# Nanobody variants against a Burkholderiaceae response regulatory domain-containing protein

The target is a response regulatory domain-containing protein from Burkholderiaceae.

Target sequence: MPRLEKQLQDQRVMVVEDDYLVALALSSLLEEAGASVVGPISRAQEAVTLIEEGKEHIDAAILDVDLNGEKSYAVADALASRRIRFVFATGYGADAVAQPYRHYPRCQKPFDHQALFRALMAQGN

Starting nanobody, numbered sequentially along the chain: QLQLVESGGGLVQAGGSMRLSCAASRNVRYFYMGWHRQAPGKQRELVAKIAGDSTDYADSVKGRFTISRDNTKNTVYLQMNSLKVEDTAVYYCAASILAGGGDYWGQGTQVTVSS

In silico complex, binder last:
């Protein structure tokens, strides 16, 4: 059944998302693709703390642009400082990303899983 | 978790119209929402789906059925016009984070089209 053949095998993927249902669906999708999920984490400060502690190995992250009504740029900065690749998850409409962050890849919710996986893998190696 | 509850089904004459509703127990703004149907002895088939402003329909219902959503009510609708006997089926509401899949399903509502 998986069309992507465990495309994310052995990857540890952090999920930072405040929508519970989206977080659960993403976790299931990633696990079906062979990944282990770090999180899901719904709050920016918890995510930053986990990244900065460095106790968890993280290969890539999916980061919601908006967490609880605030932009997730502190999380993006923490990921970037550790050279962890990530993709922004955006909603509908004008989910404008501030200019310093526009060079990161973005995927709109709900996802095309091929586009999401390619965005996660295109930054690796 | 998410619960999806369909309503609006029943008996209708061929050529008639019917509107189905799917009430979601939580915010489904970022999900593909869709209607599937299963006639007796047949496999379940996608009828219509909606994500944001984008809609898609099975060829058999194009021009007759319209999917829409009201995110303020967490509700998805299927307007069915020019109904045919072959539209008789149990209609299921589904939600998915992925195109083409169904992560959550309702229990279904029966639509019976009489000639």
């Amino acid at each position: 059944m998986p069309r992507l053949e465990k495309q994310l095998q052995d990857q540890r993927v952090m999920v930072v998302e405040d929508d519970y249902l989206v977080a659960l669906a993403l976790s299931s999708l990633l696990e079906e693709a062979g990944a282990s999920v770090v999180g899901p984490i719904s709050r920016a400060q918890e995510a930053v703390t986990l990244i900065e502690e460095g106790k968890e190995h993280i290969d890539a992250a999916i980061l919601d642009v908006d967490l609880n009504g605030e932009k997730s740029y502190a999380v993006a900065d923490a990921l970037a400082s550790r050279r962890i690749r990530f993709v922004f998850a955006t909603g509908y409409g004008a989910d404008a990303v501030a200019q310093p962050y526009r060079h990161y890849p973005r995927c709109q919710k709900p996802f095309d899983h091929q586009a999401l996986f390619r965005a996660l893998m295109a930054q690796g190696n | 978790q998410l619960q999806l509850v369909e309503s609006g089904g029943g008996l209708v004459q061929a050529g008639g119209s019917m509107r189905l509703s799917c009430a979601a127990s939580r915010n489904v703004r970022y999900f593909y929402m869709g209607w599937h149907r299963q006639a007796p002895g047949k496999q379940r088939e996608l009828v219509a789906k909606i994500a944001g402003d984008s809609t898609d329909y099975a060829d058999s219902v194009k021009g007759r059925f319209t999917i829409s959503r009201d995110n303020t009510k967490n509700t998805v609708y299927l307007q069915m016009n020019s109904l045919k006997v072959e539209d008789t089926a149990v209609y299921y509401c589904a939600a998915s984070i992925l195109a083409g899949g169904g992560d959550y399903w309702g229990q279904g509502t029966q639509v019976t089209v009489s000639s």

All structures and binding outcomes are computational predictions, and none has been measured.

## Ile97Val

In the Ile97Val mutant, the predicted interaction with the target is greatly strengthened. The starting nanobody has no reliably modelled binding mode, whereas Val97, in CDR3, rests against Val22 and Ala25 of a target helix. Valine is one carbon smaller than isoleucine, which suggests that this hydrophobic site offers limited room. The mutant becomes the parent.

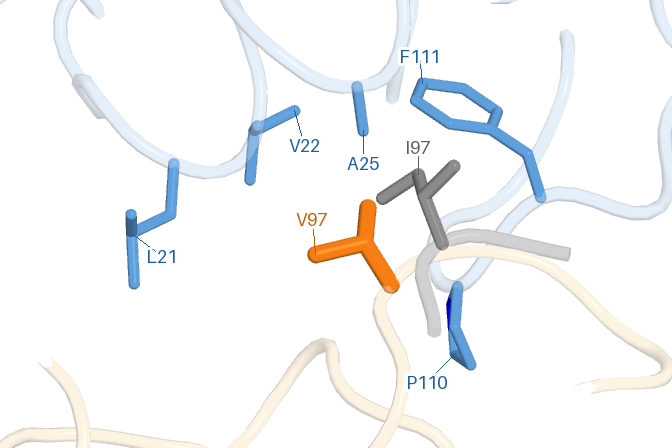
Ile97Val near target Leu21, Val22, Ala25, Pro110 and Phe111, with the old side chain gray, the new one orange and target residues blue. Only one of the repeated predictions is pictured each time, with dashes for its possible hydrogen bonds; the discussion ignores those that don't recur across predictions.

## Ala51Glu

Modelling Ala51Glu suggests much poorer binding. In the parent, Ala51 of CDR2 lies against target Pro110, while the mutant cannot be placed with confidence. A long, charged side chain is probably hard to accommodate beside the nonpolar proline ring.

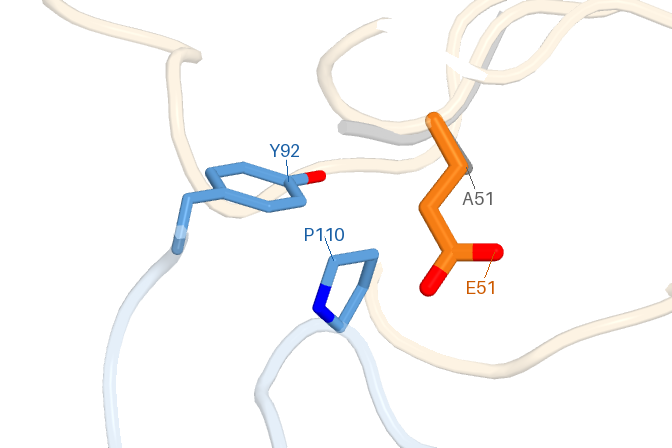
Ala51Glu with target Tyr92 and Pro110.

## Phe31Met

With Phe31Met, predicted binding suffers severely. Phe31 of CDR1 contacts target Leu21, and methionine leaves no dependable model of the complex. Both side chains are hydrophobic, so the ring's shape or rigidity may be what matters.

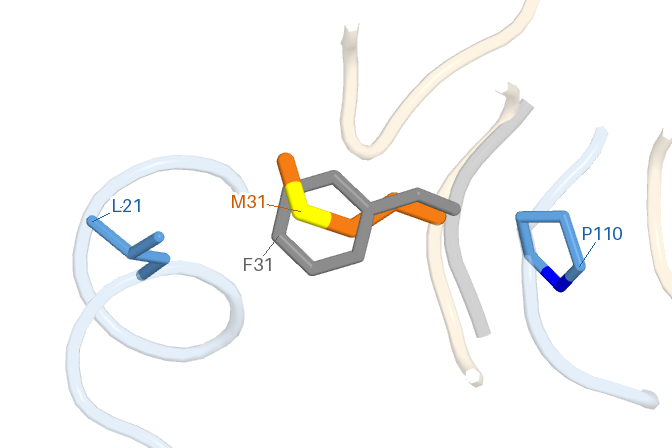
Phe31Met with target Leu21 and Pro110.

## Tyr30Asp

Tyr30Asp is a predicted upgrade to binding. Tyr30 of CDR1 lies against target Gly91 and Lys109. Aspartate keeps the lysine contact, adds a salt bridge to it and hydrogen bonds to the backbone of target Tyr92. Binder Asp53 also gains packing and a hydrogen bond with Tyr92. These polar interactions plausibly explain the gain, and the mutant becomes the parent.

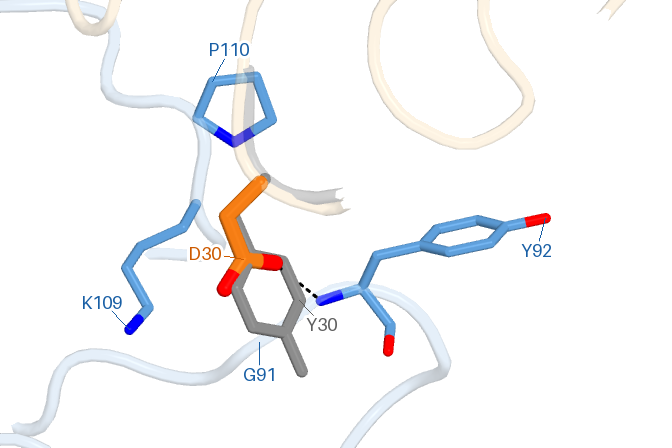
Tyr30Asp with target Gly91, Tyr92, Lys109 and Pro110.

## Tyr104Val

When introduced into this parent, Tyr104Val impairs predicted binding. Tyr104 of CDR3 only grazes target Leu21, and valine makes no persistent contact. So marginal a difference does not readily explain the loss.

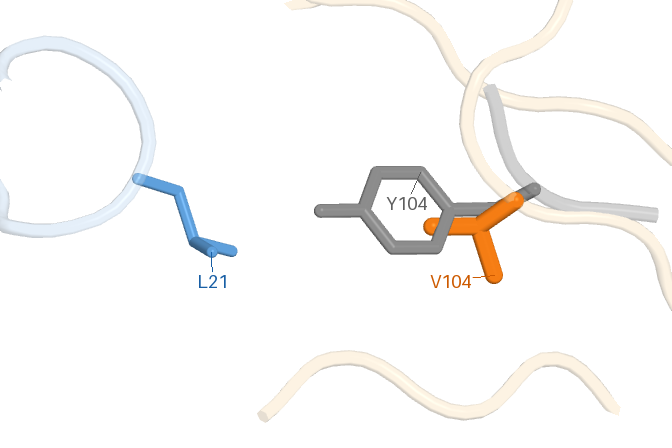
Tyr104Val with target Leu21.

## Asp53Gly

In the Asp53Gly mutant, the computed interaction is essentially preserved. Asp53 of CDR2 packs against and hydrogen bonds to target Tyr92, which glycine scarcely reaches. These contacts apparently bring little net benefit, perhaps because aspartate must shed water to form them. The parent keeps Asp53.

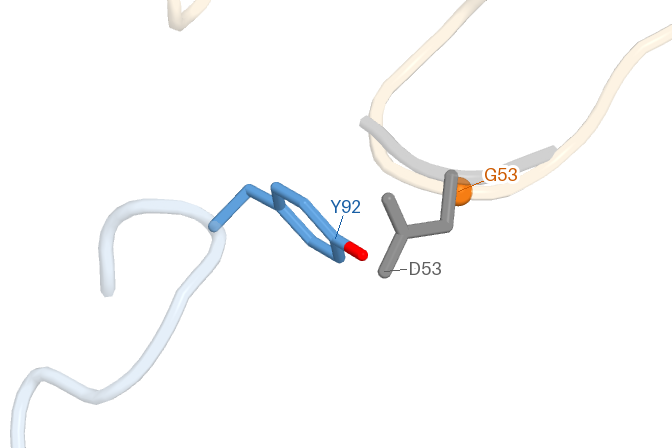
Asp53Gly with target Tyr92.

## Ala99Tyr

Modelling Ala99Tyr suggests poorer binding. Either residue at this CDR3 position forms a backbone-to-backbone hydrogen bond with target Phe111. The ring adds no contact, and the unchanged bond leaves the decline unexplained.

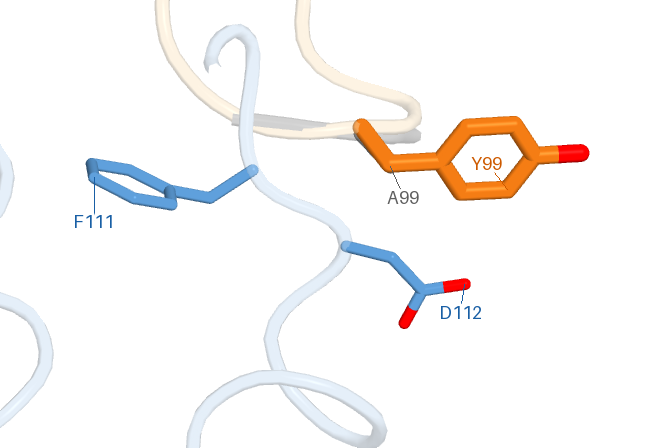
Ala99Tyr with target Phe111 and Asp112.

## Tyr32Arg/Gly52Ser

With Tyr32Arg/Gly52Ser, predicted binding suffers greatly. Tyr32 of CDR1 packs against target Pro110 and Phe111 and hydrogen bonds to their backbone, whereas arginine merely brushes Pro110. In CDR2, serine replaces glycine's glancing contacts with packing against target Tyr92 and a hydrogen bond to target Gln108.

Binder Asp30 loses its bond to Tyr92 and lies near the like-charged target Asp19, while binder Leu98 leaves target Ala25. The losses appear to outweigh the serine contacts, although the two replacements cannot be judged separately.

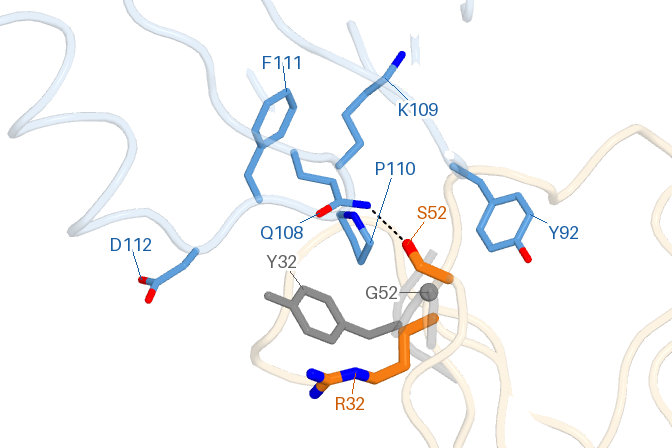
Tyr32Arg/Gly52Ser with target Tyr92 and Gln108 through Asp112.

## Asp30Tyr/Thr55Pro

Asp30Tyr/Thr55Pro is a predicted downgrade to binding. Restoring Tyr30 removes the salt bridge to target Lys109 and the hydrogen bond to target Tyr92. Binder Ala51 gains a backbone hydrogen bond to Tyr92, but binder Asp53 loses that tyrosine and binder Leu98 loses target Ala25. Position 55 in CDR2 makes no lasting contact in either form. The result agrees with the earlier preference for Asp30, though proline may contribute.

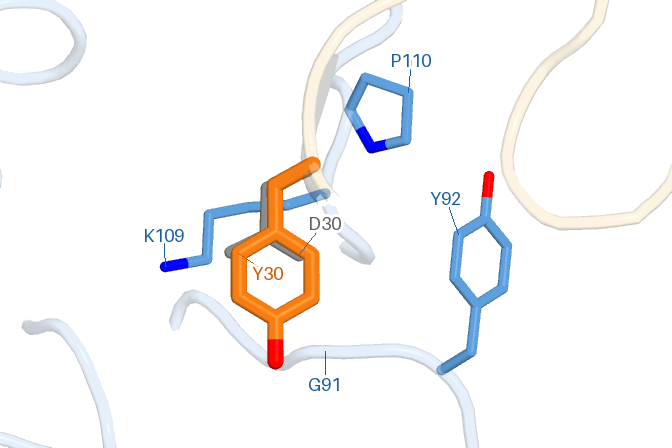
Asp30Tyr with target Gly91, Tyr92, Lys109 and Pro110.

## Phe31Ala

When introduced into the parent, Phe31Ala sharply impairs predicted binding. It removes the ring that meets target Leu21, and no well-defined complex emerges. Together with the methionine result, this points to a need for a broad, rigid side chain.

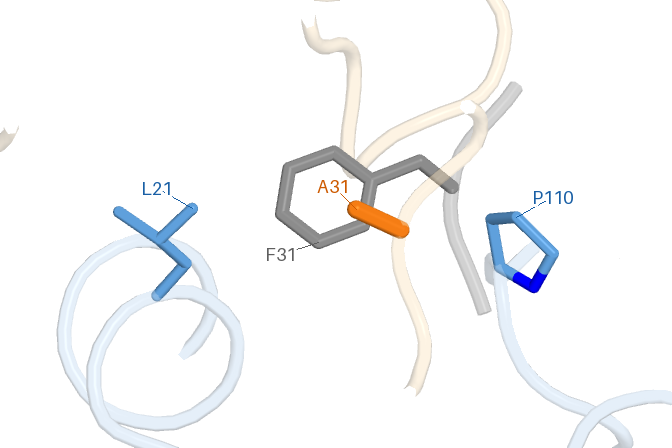
Phe31Ala with target Leu21 and Pro110.

## Tyr104Ile

In the Tyr104Ile mutant, the modelled interaction is weakened. Like valine, isoleucine loses the faint contact with target Leu21. That contact explains little, and these beta-branched residues may instead support the CDR3 conformation less well than tyrosine.

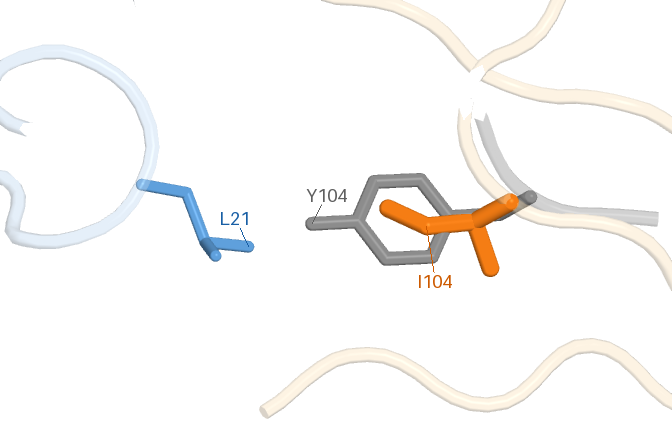
Tyr104Ile with target Leu21.

## Tyr32Met

Modelling Tyr32Met suggests far poorer binding. Methionine still meets target Pro110 but loses the packing against Phe111 and the hydrogen bonds to both residues. Binder Asp30 and Asp53 lose their bonds to target Tyr92, which binder Ala51 now touches, and Asp30 approaches target Asp19. Tyr32 therefore seems to help position its neighbours in this parent.

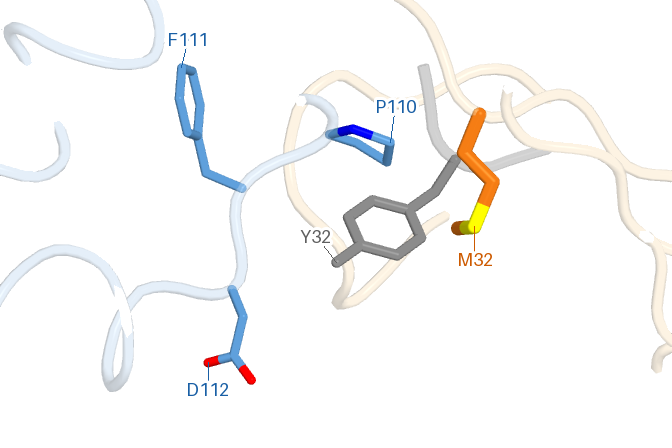
Tyr32Met with target Pro110, Phe111 and Asp112.

## Val97Trp

With Val97Trp, predicted binding falls steeply. Valine fits against target Val22 and Ala25, whereas the tryptophan mutant has no convincing placement. The same was true with isoleucine, supporting the inference that larger side chains crowd this site.

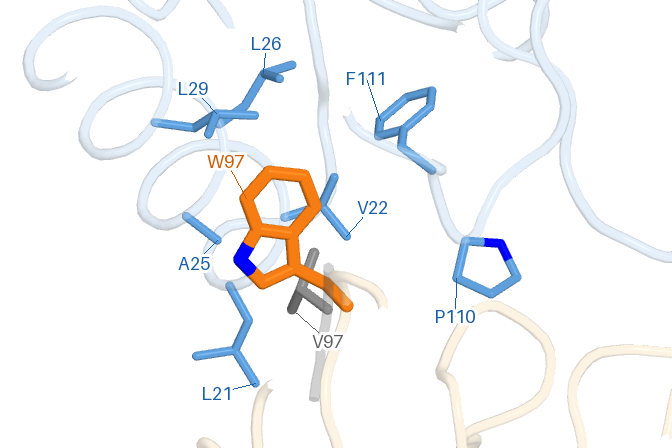
Val97Trp with target Leu21, Val22, Ala25, Leu26, Leu29, Pro110 and Phe111.

## Tyr32Lys

Tyr32Lys is a major downgrade to predicted binding. The complex is too uncertain for new contacts to be assigned. A flexible, charged chain is probably a poor substitute for tyrosine's packing and hydrogen bonding at target Pro110 and Phe111.

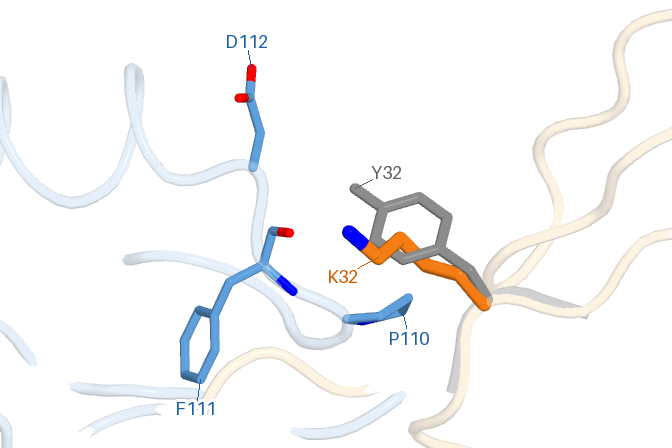
Tyr32Lys laid onto the parent's pose, with target Pro110, Phe111 and Asp112.

## Asp30Ala/Tyr32Met

When introduced together, Asp30Ala/Tyr32Met strongly impair predicted binding. Ala30 touches target Asp19 and bonds to target Tyr92 through its own backbone, but cannot form the salt bridge to target Lys109. Met32 again retains only target Pro110. Binder Val97 gains packing and a backbone hydrogen bond with target Phe111, binder Ala51 trades Pro110 for Tyr92, and binder Asp53 loses Tyr92.

The deficit remains large without a charge at position 30, so repulsion from Asp19 is unlikely to be the whole explanation for Tyr32Met.

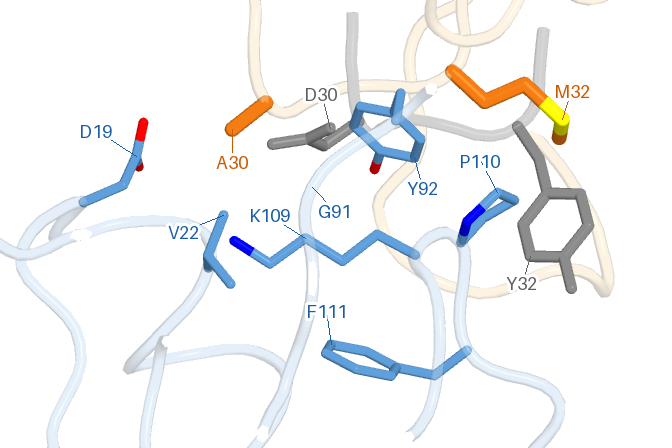
Asp30Ala/Tyr32Met with target Asp19, Val22, Gly91, Tyr92 and Lys109 through Phe111.

## Tyr32Asn

In the Tyr32Asn mutant, the predicted interaction is weakened. Asparagine contacts target Pro110 but lacks tyrosine's hydrogen bonds and its packing against target Phe111, and binder Leu98 loses target Ala25. The penalty is smaller than with methionine or lysine, possibly because a shorter residue lets the neighbouring bonds to target Tyr92 survive.

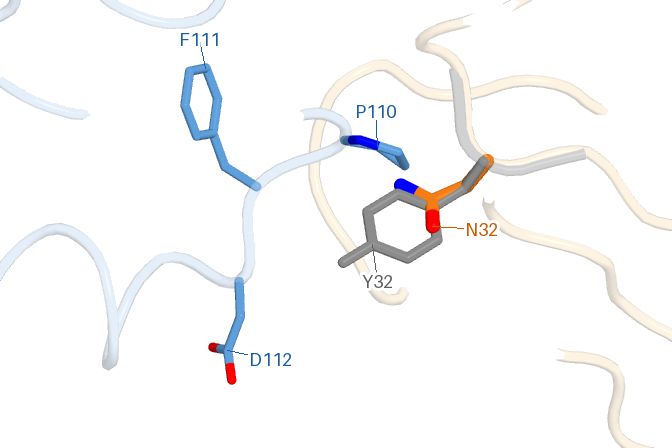
Tyr32Asn with target Pro110, Phe111 and Asp112.

## Tyr32Ala/Leu98Phe

Modelling Tyr32Ala/Leu98Phe suggests better binding. Ala32 keeps only the contact with target Pro110. In CDR3, Phe98 retains leucine's contacts with target Ala25, Leu29 and Phe111 and extends to target Leu26 and His113. Binder Val97 gains packing and a backbone-to-backbone hydrogen bond with Phe111.

Fuller coverage of this largely hydrophobic patch may offset the lost tyrosine, and alanine may make room for it. Neither replacement is tested alone, so the gain belongs to the pair, and the mutant becomes the parent.

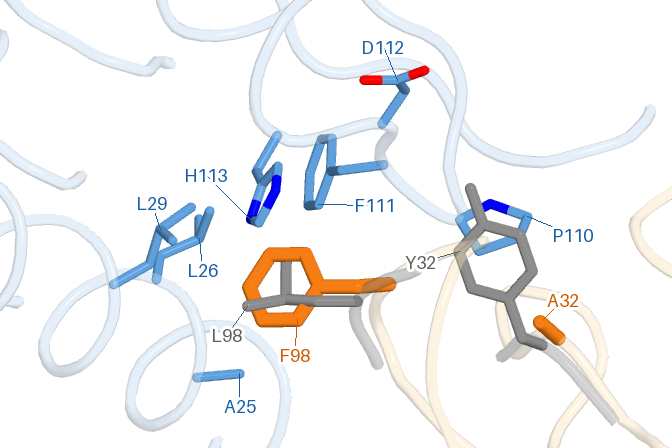
Tyr32Ala/Leu98Phe with target Ala25, Leu26, Leu29 and Pro110 through His113.

## Ala32Val/Ser96Tyr

With Ala32Val/Ser96Tyr, predicted binding suffers heavily. Val32 still rests on target Pro110, which position 96 of CDR3 only skims as either serine or tyrosine. However, the nanobody shifts on the target. Binder Arg29 loses its packing against target Tyr92, and binder Asp30 loses its bond to Tyr92 and its packing against target Lys109, ending up near the acidic target residues Glu17, Asp18 and Asp19. Added bulk at either position could drive this shift, and the parent is retained.

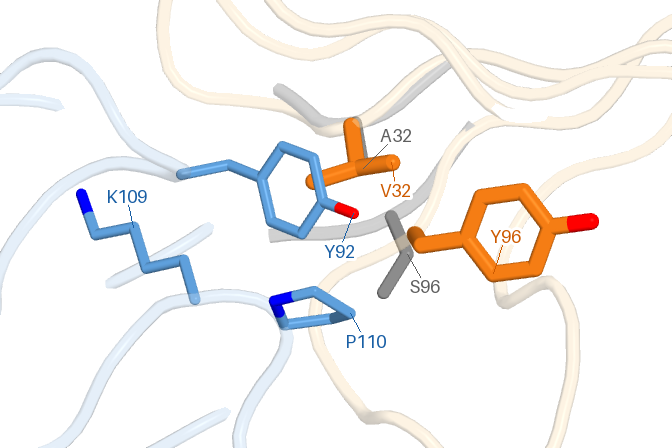
Ala32Val/Ser96Tyr with the parent laid onto the new pose, beside target Tyr92, Lys109 and Pro110.

## Tyr30Asp/Tyr32Ala/Ile97Val/Leu98Phe

The best design of the series carries Tyr30Asp/Tyr32Ala/Ile97Val/Leu98Phe. Its interface is modelled with confidence, and its predicted binding is far better than that of the starting nanobody.

Final sequence: QLQLVESGGGLVQAGGSMRLSCAASRNVRDFAMGWHRQAPGKQRELVAKIAGDSTDYADSVKGRFTISRDNTKNTVYLQMNSLKVEDTAVYYCAASVFAGGGDYWGQGTQVTVSS

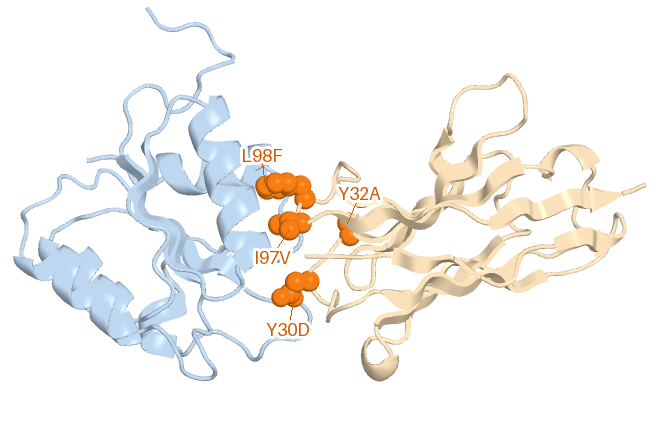
The final complex, with the target pale blue, the binder pale orange and side chains that differ from the start as orange spheres.

The predictions favor a binder whose CDR3 covers the hydrophobic surface formed by target Val22, Ala25, Leu26, Leu29 and Phe111. Binder position 97 suits a compact valine, and phenylalanine at 98 does well when paired with alanine at 32. The backbones of binder Val97 and Ala99 hydrogen bond to that of target Phe111. With leucine at 98, tyrosine is the best residue examined at 32, so the preference there appears to depend on its surroundings.

Around this core, the models favor phenylalanine at binder position 31 against target Leu21, a small nonpolar residue at 51 against target Pro110, and aspartate at 30. In the final complex, Asp30 bonds to the backbone of target Tyr92 and touches target Lys109, although the earlier salt bridge is not evident. Binder Arg26 pairs with target Asp19 and binder Arg29 engages Tyr92, but neither is varied. Binder Asp53 can give way to glycine at little predicted cost.

The predictions disfavor larger residues at binder position 97, glutamate at 51, tyrosine at 99, long flexible side chains at 32, and removal of the aromatic rings at 31 and 104. They also argue against adding bulk at 32 and 96 together, and against arrangements that bring Asp30 toward the target's acidic stretch from Glu17 to Asp19.